How do you cover a greasy patch that has acids on one side and bases on the other? That is the problem posed by this site on YoeB, a putative mRNA interferase from Bacteroidota, and the candidate is a helical minibinder of 66 residues. All structures and binding outcomes here are computed, not measured.

The target sequence is MEDETYKLKYSDEYLNHLKKHLKSGQRKVLAKIDSLLDEIETHPTTGTGQVEPLKGYGERNVYSRRIDKKHRLTYEVFEEERYIEILSAYGHYE

The starting binder is NLTLKEKYARAIRILMKLYRAITIEEAKKIMKEFKKEFPYEYKNNEDFKEVKEEMDKLFEEKEAAQ

Each step changes the best design so far and is judged against it. Residues belong to the binder unless marked as the target's.

## Step 1: Positions 9, 17 and 47

Is there a binding penalty from A9V/K17A/D47Q? None is predicted, and no bonus either. Val9 rests against target Tyr10 as alanine did, and position 17 still only grazes target Asp34. Gln47 gives up the salt bridge to target Lys19, perhaps offset by new contacts from Lys5 and Tyr8. The starting design stays.

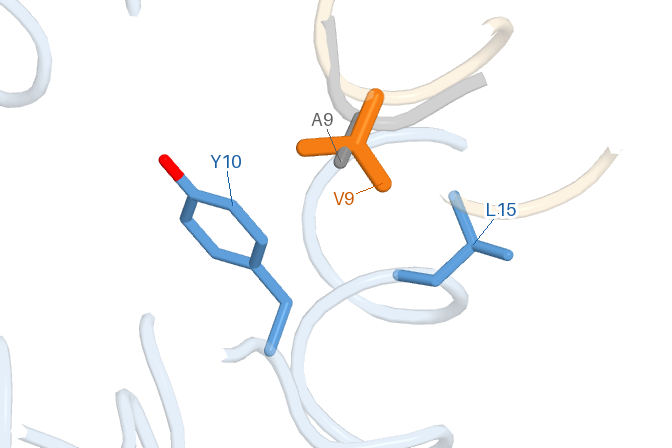
A9V beside target Tyr10 and Leu15, with the old side chain gray, the new one orange and target residues blue. Here and below, any dashes link polar atoms that lie close in one sampled model; a bond that most other predictions lack is treated as absent in the text.

## Step 2: Position 17

Is K17R expected to increase affinity? No change is expected, so it is set aside. Like lysine, arginine only brushes target Asp34: a nearby opposite charge does not guarantee a salt bridge.

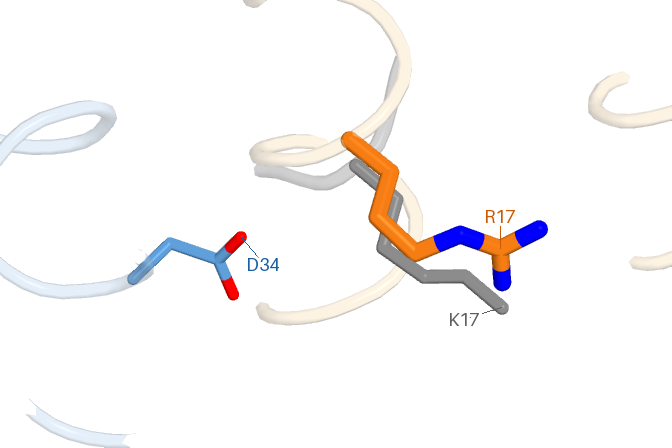
K17R beside target Asp34.

## Step 3: Positions 5 and 13

After K5W/R13N, does predicted binding go down? Yes, a long way. Arg13 formed salt bridges with target Asp34, Asp38 and Glu41, whereas short, neutral asparagine hydrogen-bonds to target Tyr10. Trp5 still touches target Leu15 but cannot pair with target Asp12. The lost charge pairs probably explain the drop.

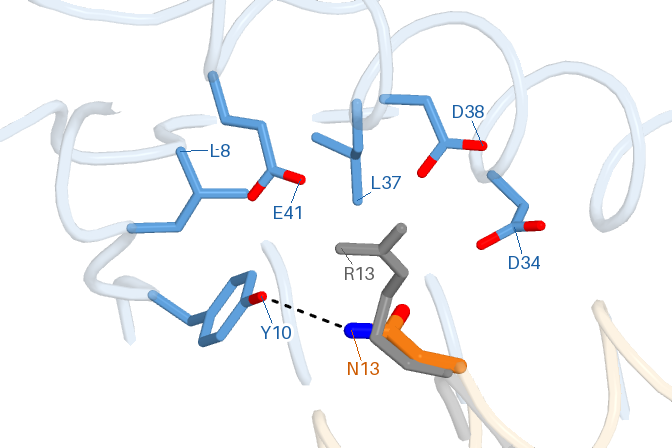
R13N with target Tyr10, Asp34, Asp38 and Glu41.

## Step 4: Positions 13, 19 and 20

Which way does R13Y/Y19E/R20V move modelled binding? Downward. Tyr13 leans on target Asp34 with no charge to offer, and Val20 loses steady contact, so both arginines' salt bridges disappear. Glu19 keeps target Arg27 but leaves target Lys28 and Ala31. Any of these losses could contribute.

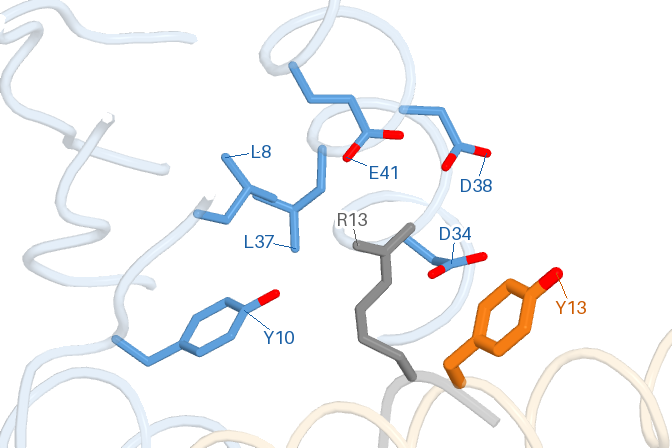
R13Y with target Asp34, Leu37, Asp38 and Glu41.

## Step 5: Position 47

What should we expect D47R to do to binding? Probably weaken it. Asp47 paired with target Lys19, and arginine puts a positive charge beside that lysine, making repulsion the likely cause. Tyr8 also loses its contact there.

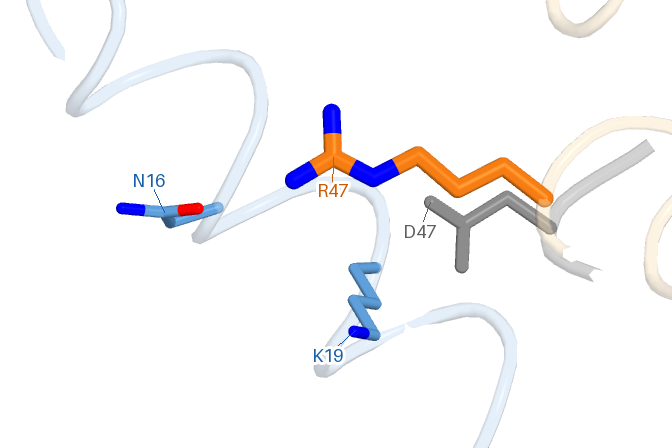
D47R beside target Asn16 and Lys19.

## Step 6: Positions 16, 20 and 57

Does M16H/R20N/K57D carry a binding penalty? Yes, one is predicted. Met16 lay against hydrophobic target Leu30 and Ile33; the more polar histidine leaves both and hydrogen-bonds to target Asp34. Asn20 drops arginine's salt bridges, while position 57 remains peripheral.

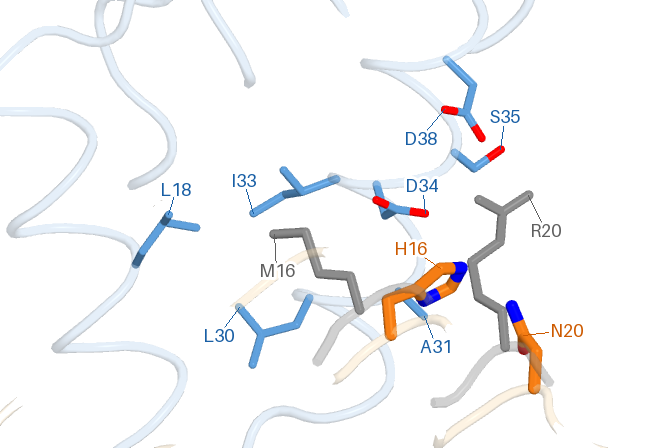
M16H/R20N with target Leu30, Ile33, Asp34 and Asp38.

## Step 7: Positions 16, 51 and 61

Should M16W/V51W/E61D raise affinity? No, a large decrease is expected. The binder cannot be placed reliably on the target, so there are no new contacts to read. Crowding by the bulky tryptophans is only a guess.

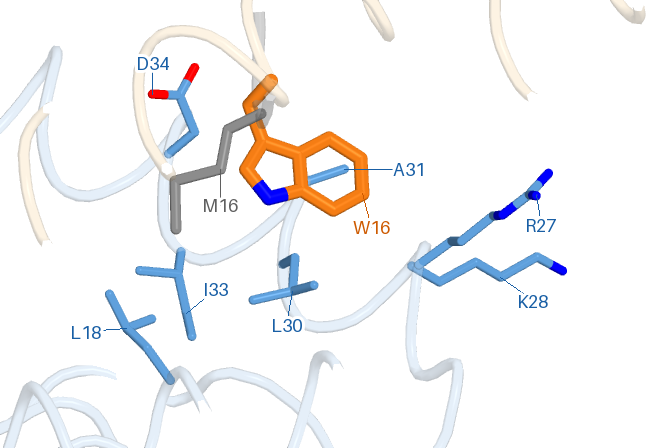
M16W with target Leu18, Leu30 and Ile33.

## Step 8: Positions 20 and 47

Does predicted binding fall after R20N/D47S? No, it stays about level, and the starting design remains in place. Asn20 again loses contact, while Ser47 trades the salt bridge to target Lys19 for a hydrogen bond. Since R20N is tolerated here, M16H becomes the likelier culprit in step 6.

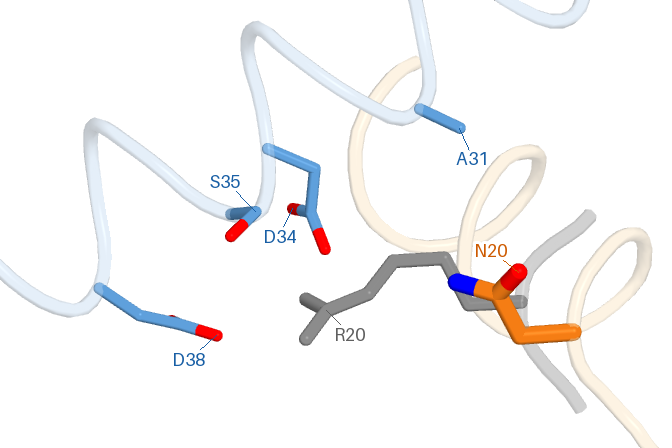
R20N with target Ala31, Asp34, Ser35 and Asp38.

## Step 9: Position 20

In which direction does R20K shift computed binding? Upward, so it is carried forward. Lysine keeps the contact with target Ala31 and the salt bridge to target Asp34, loses the bridge to target Asp38, and hydrogen-bonds to target Ser35. Its smaller charged tip may fit this spot better.

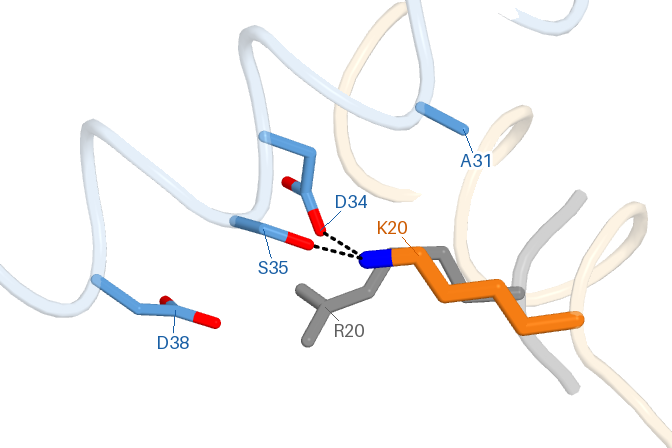
R20K with target Ala31, Asp34, Ser35 and Asp38.

## Step 10: Positions 13, 58 and 61

What would R13I/L58W/E61Q do to predicted binding strength? Probably reduce it. Isoleucine abandons the target acids that Arg13 engaged, the most suspicious loss. Trp58 lies against target Arg27 as leucine did, and Gln61 meets that arginine with a hydrogen bond in place of a salt bridge.

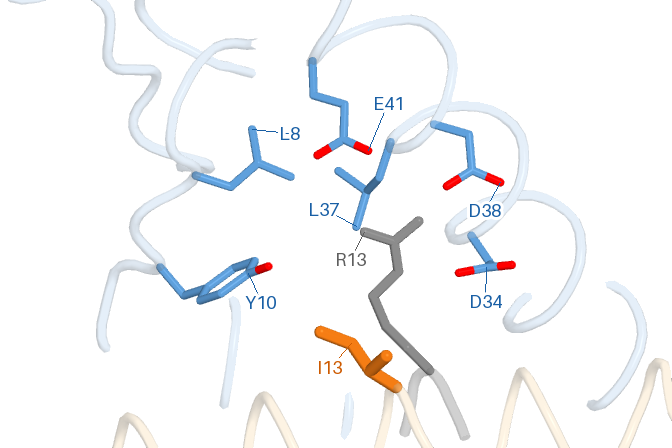
R13I with target Tyr10, Asp34, Asp38 and Glu41.

## Step 11: Positions 6 and 47

Any binding cost from E6Q/D47Y? Yes, the prediction shows a cost. Gln6 reaches target Tyr10 and hydrogen-bonds to its backbone, where glutamate had no lasting contact. Tyr47 still touches target Lys19 but forfeits the salt bridge, which may outweigh that gain.

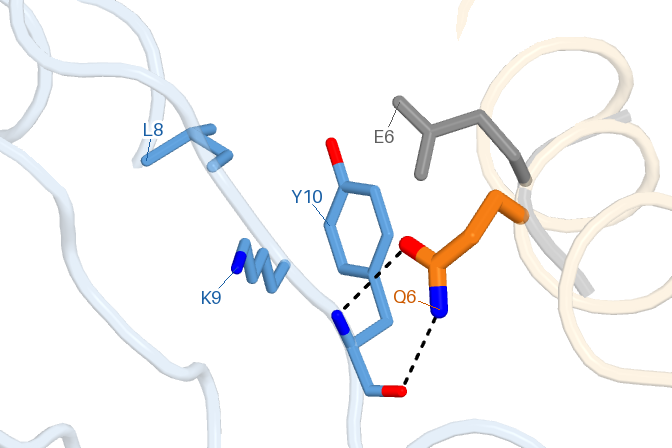
E6Q beside target Leu8, Lys9 and Tyr10.

## Step 12: Positions 20, 47 and 50

Is higher affinity expected from K20A/D47E/E50K? No, lower. Ala20 loses lysine's links to target Ala31, Asp34 and Ser35. Glu47, though still acidic, touches target Lys19 without a salt bridge, and reversing the charge at position 50 breaks the pairing with target Lys23. The blame may be shared.

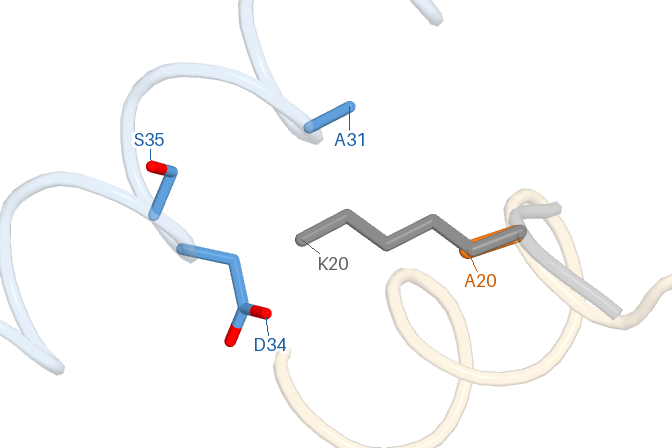
K20A with target Ala31, Asp34 and Ser35.

## Step 13: Positions 12, 50 and 60

With I12M/E50P/E60D, does modelled binding go down? No, it goes up, and all three changes join the best design so far. Flexible Met12 keeps isoleucine's contact with target Leu18 and extends to target Leu30. Meanwhile Met16 reaches target Leu18, and Lys20 pairs with target Asp38.

Pro50 loses the bridge to target Lys23, and position 60 stays off the interface. Fuller coverage of the greasy patch is a plausible reason for the gain, though I12M is never tested alone.

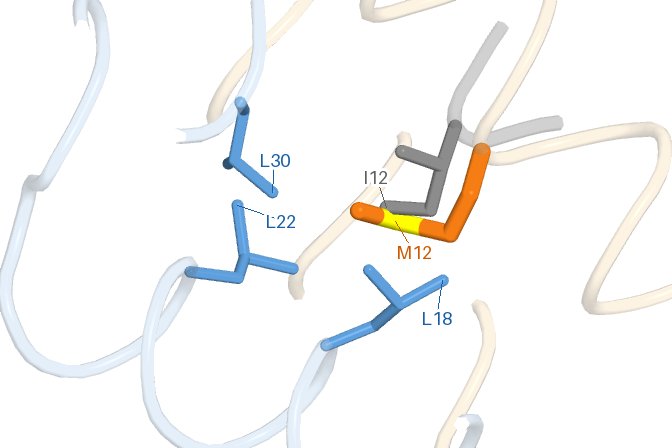
I12M with target Leu18, Leu22 and Leu30.

## Step 14: Positions 50 and 58

Which way does predicted binding go with P50A/L58Y? Up, and both changes are kept. Leu58 had drifted to the edge of target Arg27, and tyrosine restores the contact with a ring, a good partner for arginine. Ala50 skims target Leu22 as proline did, but generally suits a helix better. Either could help.

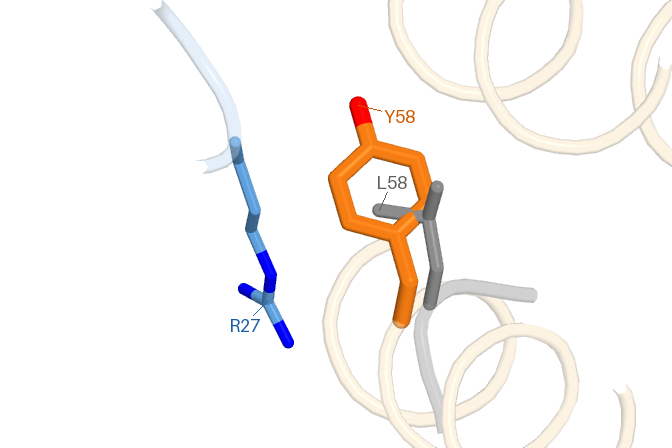
L58Y beside target Arg27.

## Step 15: Positions 9 and 61

What, if anything, is A9G/E61K expected to do to binding? Probably nothing, so neither change is kept. Gly9 retreats from target Tyr10, and Lys61 replaces a salt bridge with a like charge near target Arg27. Tyr8 does gain target Leu15, but the contacts don't readily explain the tolerance.

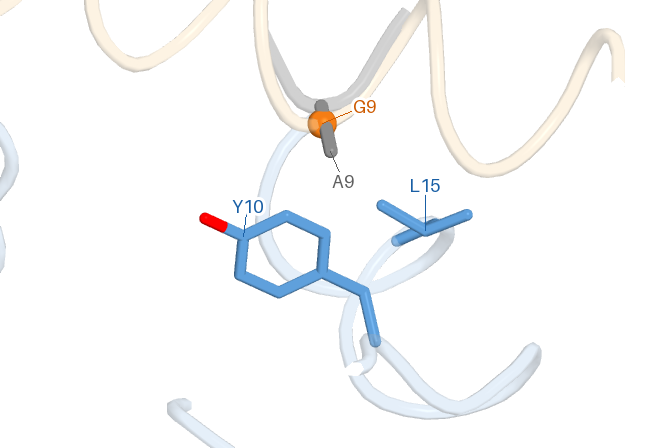
A9G beside target Tyr10 and Leu15.

## Step 16: Positions 13, 20 and 47

Is there a penalty for R13V/K20A/D47L? Yes, a large one in predicted binding. Val13 and Ala20 let go of the target's acids, Leu47 touches target Leu15 and Lys19 without a salt bridge, and the binder shifts position. New hydrophobic contacts apparently cannot replace the charge pairs.

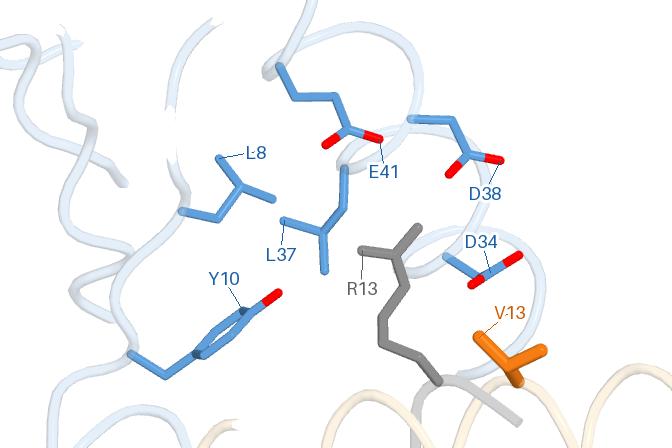
R13V with target Asp34, Leu37, Asp38 and Glu41.

## Step 17: Positions 13 and 54

Is R13L/E54D expected to increase affinity? No, a steep decrease is expected. Leu13 makes only glancing contacts where arginine bridged the target's acids, probably the main loss. The shorter Asp54 keeps its salt bridge to target Arg27 but no longer reaches target Leu22.

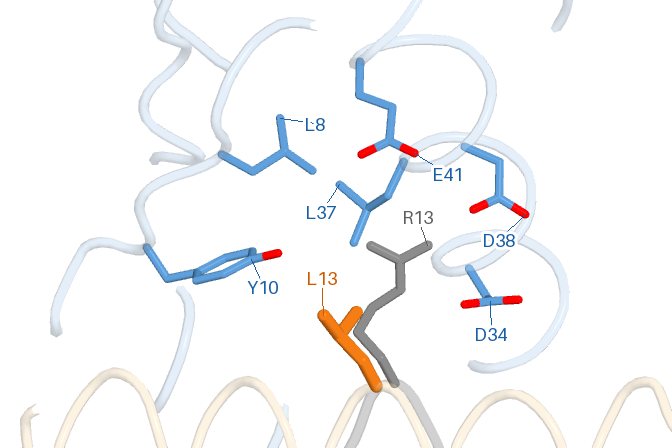
R13L with target Tyr10, Asp34, Leu37, Asp38 and Glu41.

## What this target wants

The best design overall comes from step 14. It carries I12M/R20K/E50A/L58Y/E60D and is predicted to bind far better than the start, with a confidently modelled interface.

Its sequence is NLTLKEKYARAMRILMKLYKAITIEEAKKIMKEFKKEFPYEYKNNEDFKAVKEEMDKYFDEKEAAQ

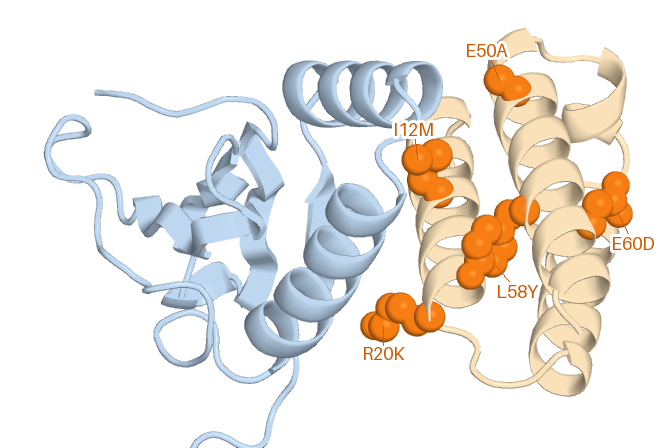
The final complex, with the target pale blue, the binder pale orange and side chains that differ from the start as orange spheres.

On the acidic side, the predictions favor Arg13 facing target Asp34, Asp38 and Glu41. Every variant that replaces it fares worse, although each also carries other changes. Nearby, lysine beats arginine at position 20, the only gain traced to a single change.

In the middle, they favor flexible hydrophobic side chains, with Met12 and Met16 together covering target Leu18, Leu22, Leu30 and Ile33. Along the rim, Lys5 pairs with target Asp12.

On the basic side, the favored design sets Asp47 against target Lys19, though variants with serine or glutamine there hold level. It surrounds target Arg27 with the rings of Tyr19 and Tyr58 and the acids Glu54 and Glu61, the last apparently dispensable.

The predictions argue against arginine at position 47 and, less directly, against histidine or tryptophan at position 16. Their most consistent warning is against leaving the target's acids with an uncharged side chain at position 13.